The target is the 4a-hydroxytetrahydrobiopterin dehydratase of Piscirickettsiaceae, or possibly one domain of it. The binder is a 116-residue nanobody, numbered sequentially along its chain.

Target sequence: MTLSDNSPWKVKQRPASMEAKFIFDSYEQLRTFLDDVAEQAEALSHHPNVSFGRDYASLVIYSQDGELTDLDYQLAERIEAGFQKVQQG

Starting nanobody sequence: EVQLVESGGGLVQAGGSLGLSCSASGLDFAFYDMGWYRQAPGKQREFVARIGYRGGTNYADTVKGRFTISRDNAKNTVYLQMNSLKPEDTAVYYCSSTLSSLFEYWGQGTLVTVSS

Predicted complex (target, then binder):
């Protein structure tokens, strides 16, 4: 299980987690991204910790098992794909 | 700290009108969807009206045509204009603020009593 090239995700330990920060050009991009995050989280029944400001969102995916699993990487990949979509306009 | 504070509740006769407002603080108001729910004694809380961050509105069938939700982003306030009130509209009315399924906040409620 691996991240894509140039992934925004950073793997952390204690606790096992993946962290990323996403930057946006507008509230509309940010809101569209957050809507997609919610949809992907529901689809996988795996929910990240989310914080945001006017032009950014910071996400943390915590492992539930003490180590990262395929589910964690799947969620991370789907969130990154959602970010790329809003960047394309 | 996010706070939602409802006001405007009271006693009104059937057929009358009442305007509710909900002031928000501690959040970037324009970014959130806003809504009104109500709970009569002994019943489950039910949806009344919702206004999206872009201004789209949605109403429960039981209030459609009688209630109007609106928002003023400059004042961080959402409103519920209630016309043609009926005794069955008697309830505690709660303001809500949501961002998709990620964040959800509730006010403490304001009592509306509609007498015949």
């Amino acid at each position: 299980m691996t991240l894509s090239d140039n992934s925004p995700w950073k793997v952390k330990q204690r606790p096992a987690s993946m962290e990323a920060k996403f930057i946006f050009d507008s509230y509309e991009q940010l809101r569209t991204f957050l809507d997609d995050v919610a949809e992907q989280a529901e689809a996988l029944s795996h929910h990240p910790n989310v914080s945001f400001g006017r032009d950014y969102a910071s996400l943390v995916i915590y492992s539930q098992d003490g180590e990262l699993t395929d589910l964690d990487y799947q969620l991370a990949e789907r969130i990154e794909a959602g970010f790329q979509k809003v960047q394309q306009g | 700290e996010v706070q939602l504070v409802e006001s405007g509740g009271g006693l009104v006769q059937a057929g009358g009108s009442l305007g509710l407002s909900c002031s928000a603080s501690g959040l970037d108001f324009a970014f959130y969807d806003m809504g009104w729910y109500r709970q009569a004694p002994g019943k489950q809380r039910e949806f009344v009206a919702r206004i999206g961050y872009r201004g789209g509105t949605n109403y429960a069938d039981t209030v459609k045509g009688r209630f109007t939700i609106s928002r003023d982003n400059a004042k961080n306030t959402v409103y519920l204009q209630m016309n043609s009130l009926k005794p069955e509209d008697t309830a505690v009315y709660y303001c809500s603020s949501t961002l998709s399924s990620l964040f959800e906040y509730w006010g403490q409620g304001t009592l509306v009593t509609v007498s015949s």

The site on the target combines a helical stretch from Tyr27 to Glu42, strand residues Val50, Phe52 and Gly53, and the loop residue Arg54. All structures and effects on binding described here are computed estimates, and none has been tested experimentally. Each mutant is compared with the template, the best design up to that point, which is initially the starting nanobody.

With tyrosine in place of Ser101 in CDR3, the binder likely ranks below the template. The serine only grazes target Ala38, and the mutant cannot be placed reliably on the target. The large ring may be hard to accommodate in this template, although no contacts are available to confirm that.

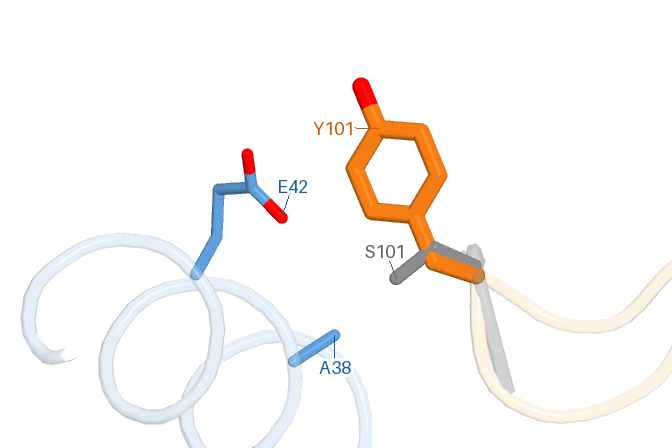
Tyrosine in place of Ser101 near target Ala38 and Glu42, with the old side chain gray, the new one orange and target residues blue. Here and below, any dashes link polar atoms that lie close in one sampled model; the discussion ignores those that don't recur across predictions.

Predicted affinity with asparagine in place of Asp33 in CDR1 turns out far lower. The aspartate forms a salt bridge with target Arg31, whereas the mutant has no dependable binding pose. Because asparagine is similar in size but neutral, the charge probably matters.

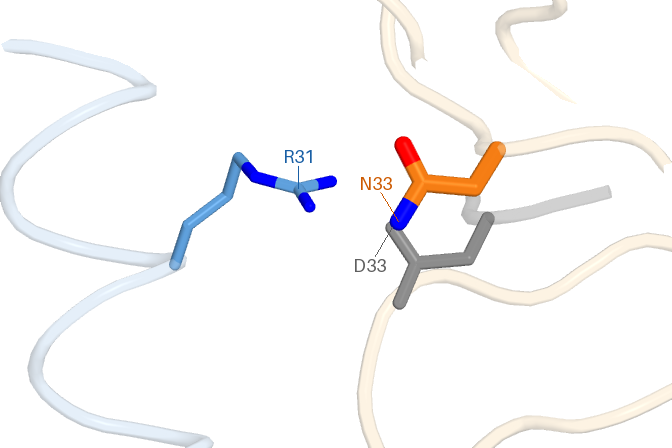
Asparagine in place of Asp33, with target Arg31.

With proline in place of the binder's Arg54 in CDR2, modeled affinity comes out behind that of the template. The arginine pairs with target Glu28, and the mutant's placement is uncertain. Proline both removes the charge and constrains the backbone, and either effect could be responsible.

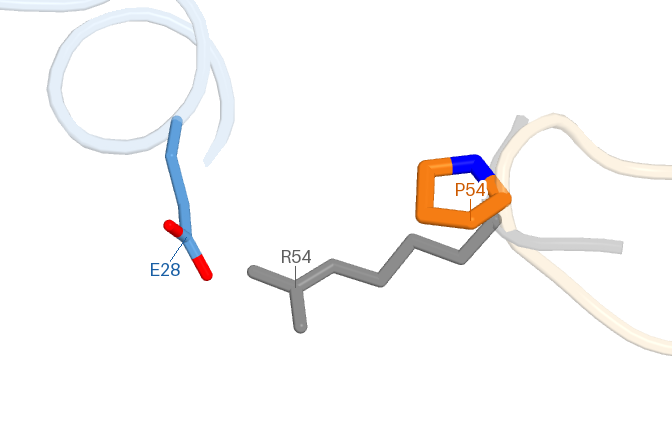
Proline in place of binder Arg54, with target Glu28.

The model indicates that tyrosine in place of Phe103 in CDR3 weakens the interface. The phenylalanine rests on target Val50 and Phe52, and no convincing pose emerges for the mutant. The added hydroxyl may be poorly suited to this nonpolar strand surface.

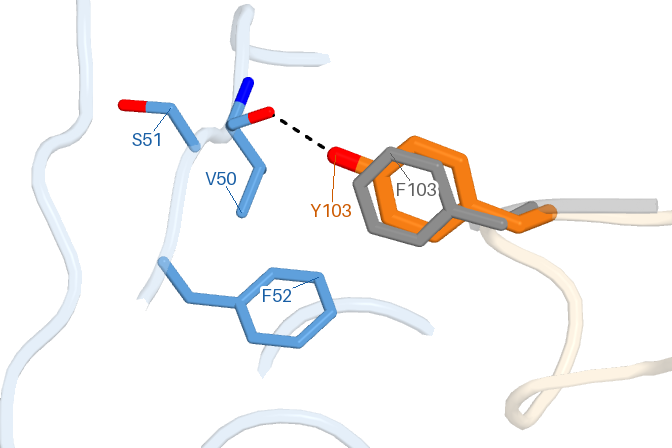
Tyrosine in place of Phe103, with target Val50, Ser51 and Phe52.

In the mutant with isoleucine in place of Leu99 in CDR3, the predicted interaction is strengthened. Both side chains pack against target Arg31, Leu34 and Phe52, so the contacts do not explain the gain. Branching nearer the backbone may subtly improve the fit. This mutant becomes the template.

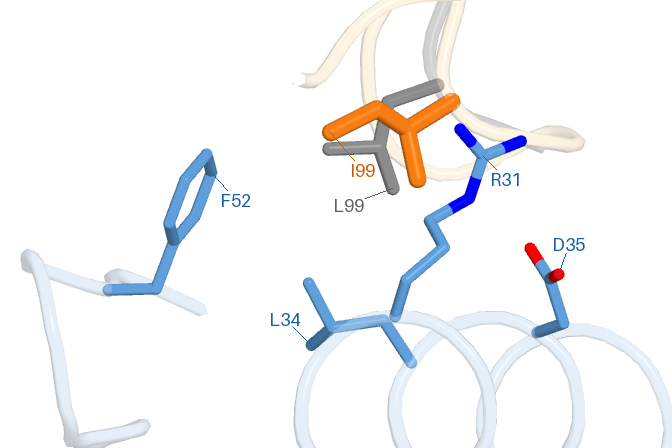
Isoleucine in place of Leu99, with target Arg31, Leu34, Asp35 and Phe52.

With valine in place of Phe31 in CDR1, the binder likely ranks above the template. Valine keeps the packing against target Tyr27, Arg31 and Phe52 and the backbone hydrogen bond to Arg31, but gives up the ring's contacts with Leu30 and Leu34. Binder Asp28 also loses a hydrogen bond to Tyr27. These losses do not account for an improvement, though a smaller side chain may let the loop sit more comfortably. The mutation is carried forward alongside Ile99.

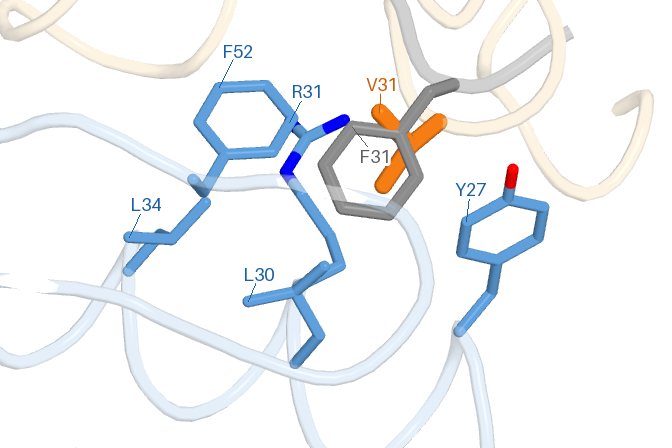
Valine in place of Phe31, with target Tyr27, Leu30, Arg31, Leu34 and Phe52.

On this updated template, predicted affinity with tyrosine in place of Ser101 is essentially unchanged. The ring now extends beyond target Ala38 to pack on Ala41, Glu42 and His47, and it hydrogen bonds to His47. Binder Asp28 gains contact with target Tyr27, while binder Leu102 loses contact with Val37. Gains and losses may cancel, and the serine is retained. The contrast with the earlier tyrosine mutant suggests that tolerance here depends on the rest of the binder.

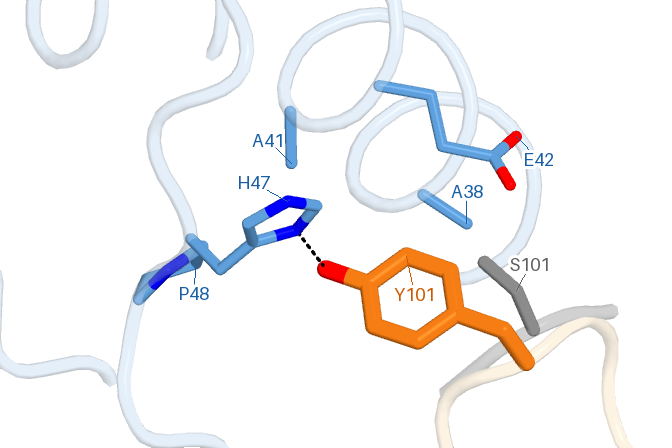
Tyrosine in place of Ser101, with target Ala38, Ala41, Glu42, His47 and Pro48.

With alanine in place of Leu102 in CDR3, computed affinity falls far behind that of the template. The leucine covers target Leu34, Val37 and Ala38, and the mutant lacks a reliable pose. A methyl group is presumably too short to fill this hydrophobic patch on the helix.

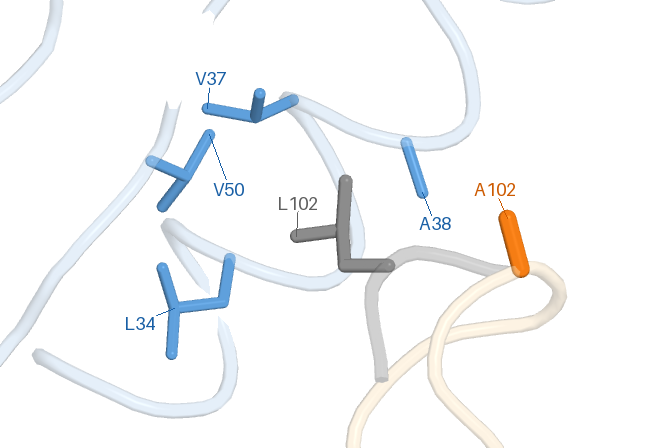
Alanine in place of Leu102, laid onto the template's pose, with target Leu34, Val37, Ala38 and Val50.

According to the model, arginine in place of Ser101 weakens the interface. Where serine merely brushes target Ala38, arginine forms a salt bridge with Glu42, and binder Arg54 gains packing against target Glu28. The new contacts leave the decline unexplained. One possibility is that the ion pair does not repay the cost of ordering and partly desolvating a long side chain.

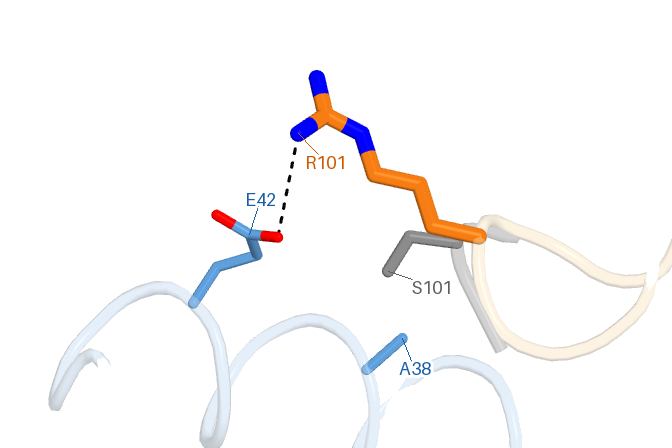
Arginine in place of Ser101, with target Ala38 and Glu42.

In the mutant with phenylalanine in place of Ile99, the predicted interaction is greatly weakened. Isoleucine sits among target Arg31, Leu34 and Phe52, whereas the mutant cannot be docked with confidence. Since leucine also fits here, the space probably suits an aliphatic side chain but is too tight for a ring.

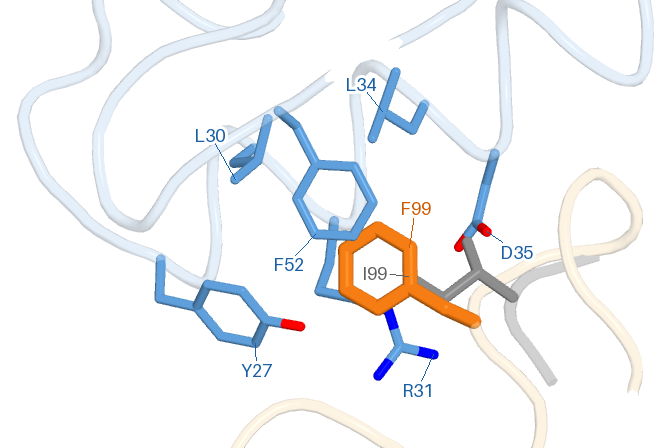
Phenylalanine in place of Ile99, with target Tyr27, Leu30, Arg31, Leu34, Asp35 and Phe52.

With tyrosine in place of Ile99, the binder likely ranks far below the template. Again, no credible pose replaces the isoleucine's packing between helix and strand. The similar result with phenylalanine points to ring size or shape more than to the hydroxyl.

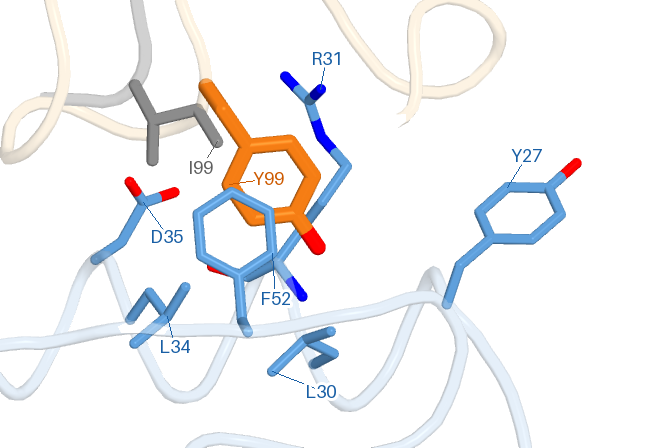
Tyrosine in place of Ile99, with target Tyr27, Leu30, Arg31, Leu34, Asp35 and Phe52.

Predicted affinity with glycine in place of Asp33 drops sharply. Glycine has no side chain to pair with target Arg31, and the mutant's binding mode is unresolved. Added backbone flexibility may compound the loss of the salt bridge.

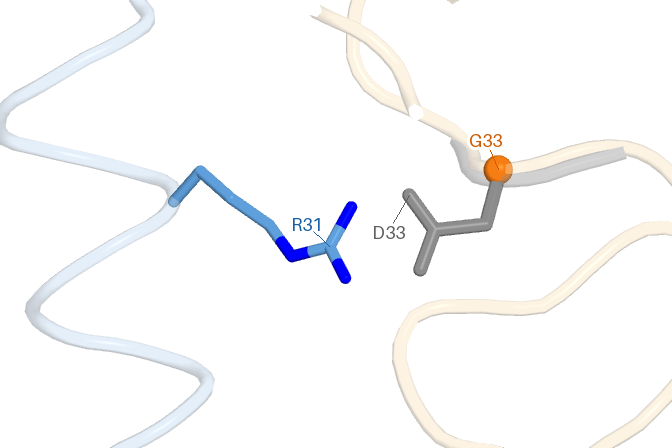
Glycine in place of Asp33, laid onto the template's pose, with target Arg31.

With lysine in place of Phe103, modeled affinity trails the template by a wide margin. Lysine still packs on target Phe52 but exchanges packing on Val50 for a hydrogen bond to its backbone. Binder Arg54 gains packing against target Glu28. Taken with the tyrosine mutant, this suggests that polar groups are a poor substitute for a wholly nonpolar ring on the strand.

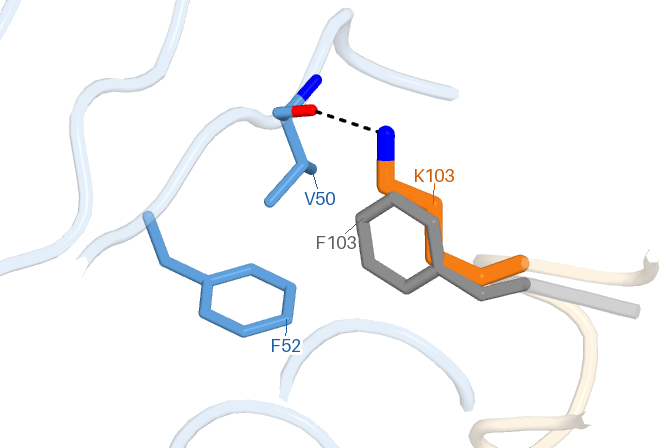
Lysine in place of Phe103, with target Val50 and Phe52.

The model indicates that glutamate in place of Tyr32 in CDR1 severely weakens the interface. The tyrosine packs against target Phe52, and the mutant has no trustworthy pose. Although target Arg31 is nearby, a negative charge apparently cannot make up for the aromatic contact.

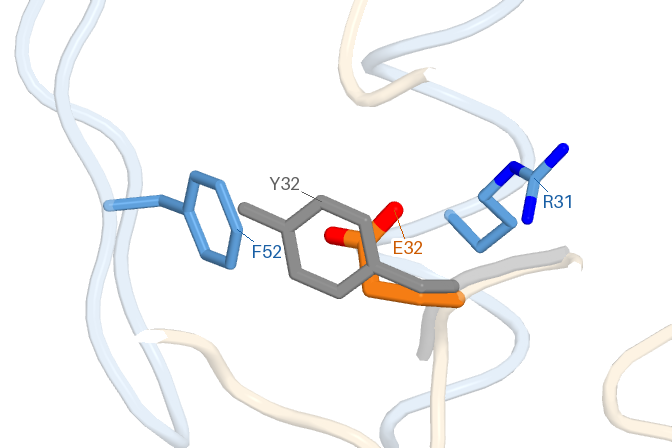
Glutamate in place of Tyr32, laid onto the template's pose, with target Arg31 and Phe52.

In the mutant with threonine in place of Asp33, the computed interaction is much weaker. Threonine cannot form the salt bridge with target Arg31, and the complex is no longer well defined. As with asparagine, polarity without charge seems insufficient.

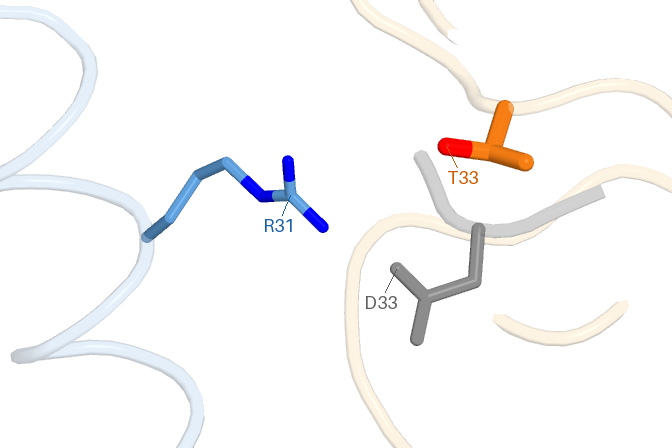
Threonine in place of Asp33, with target Arg31.

With arginine in place of Tyr32, the binder likely ranks well below the template. The ring that meets target Phe52 is removed, and the mutant's position is uncertain. Repulsion from target Arg31 could contribute, but large declines with both charges make loss of the ring the simpler explanation.

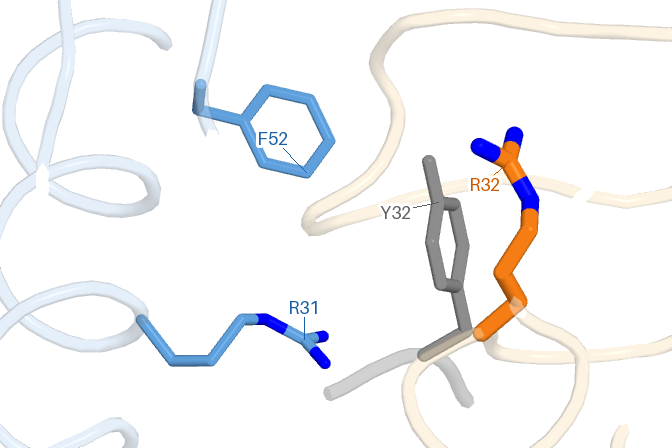
Arginine in place of Tyr32, with target Arg31 and Phe52.

Expected affinity with glutamate in place of Asp33 turns out far lower. Glutamate retains the charge that pairs with target Arg31, yet it yields no reliable pose. The position therefore appears to need aspartate's short reach as well as its carboxylate.

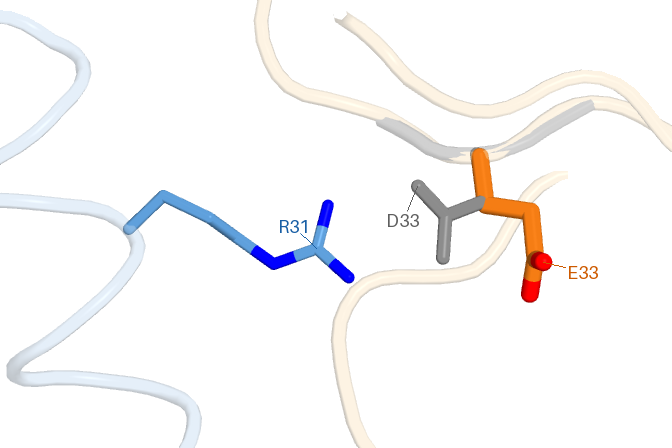
Glutamate in place of Asp33, laid onto the template's pose, with target Arg31.

With isoleucine in place of Asp28 in CDR1, predicted affinity comes out ahead of the template. The aspartate forms a salt bridge with target Arg54 in the starting design, but in the current template it only skims target Tyr27, Phe52, Gly53 and Arg54. Isoleucine packs against all of these, and the binder's own Arg54 gains packing against target Glu28. Replacing an underused charge with hydrophobic surface plausibly explains the gain. This mutant becomes the template.

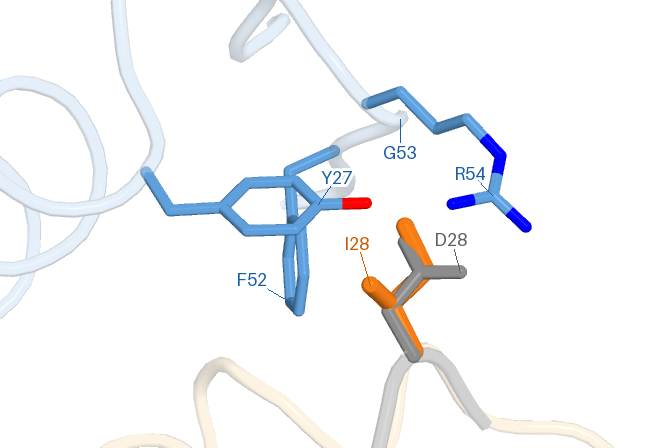
Isoleucine in place of Asp28, with target Tyr27, Phe52, Gly53 and Arg54.

In the model, tyrosine in place of Leu102 weakens the interface. Tyrosine keeps contact with target Val37 and Ala38, reaches Val50 and His47, and hydrogen bonds to His47, but it loses Leu34. Together with the alanine mutant, this suggests that covering Leu34 matters more than extending toward the histidine. The leucine is retained.

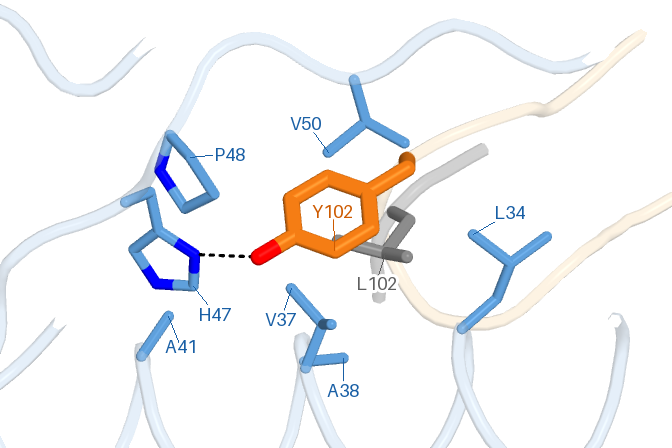
Tyrosine in place of Leu102, with target Leu34, Val37, Ala38, Ala41, His47, Pro48 and Val50.

The best design overall carries isoleucine in place of Asp28, valine in place of Phe31 and isoleucine in place of Leu99. It is predicted to bind far better than the starting nanobody, and its interface is modeled with confidence.

Final nanobody sequence: EVQLVESGGGLVQAGGSLGLSCSASGLIFAVYDMGWYRQAPGKQREFVARIGYRGGTNYADTVKGRFTISRDNAKNTVYLQMNSLKPEDTAVYYCSSTISSLFEYWGQGTLVTVSS

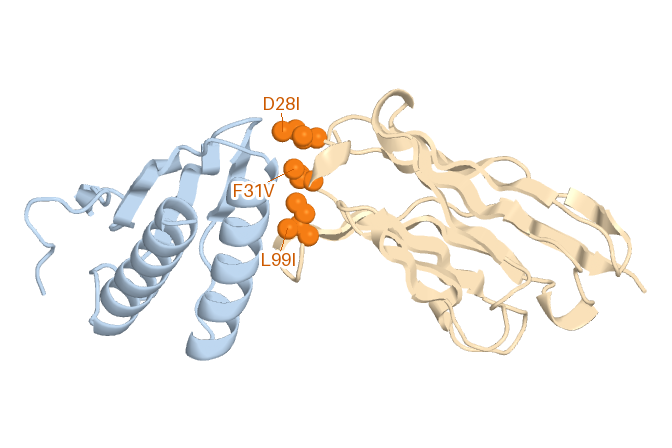
The whole final complex, with the target pale blue, the binder pale orange and the side chains that differ from the start as orange spheres.

The predictions favor closely fitted hydrophobic coverage of target Tyr27, Leu34 and Phe52 and their neighbors. On the binder, this means medium-sized aliphatic side chains at Ile28, Val31, Ile99 and Leu102, an aromatic ring at Tyr32 against target Phe52, and a nonpolar ring at Phe103 over target Val50 and Phe52. Among polar contacts, they favor aspartate specifically at binder position 33, opposite target Arg31, and arginine over proline at binder position 54, opposite target Glu28. Binder Ser100 hydrogen bonds to target Asp35, while binder Ala30 and Tyr53 pack on target Tyr27 and Arg31, respectively, but these positions are untested.

The predictions disfavor rings at binder position 99, both alanine and tyrosine at 102, charge at 32, polar groups at 103 and every replacement tried for Asp33. Serine suffices at 101. Reaching outward to target Glu42 or His47 brings no predicted benefit in these mutants, even when a new salt bridge or hydrogen bond forms.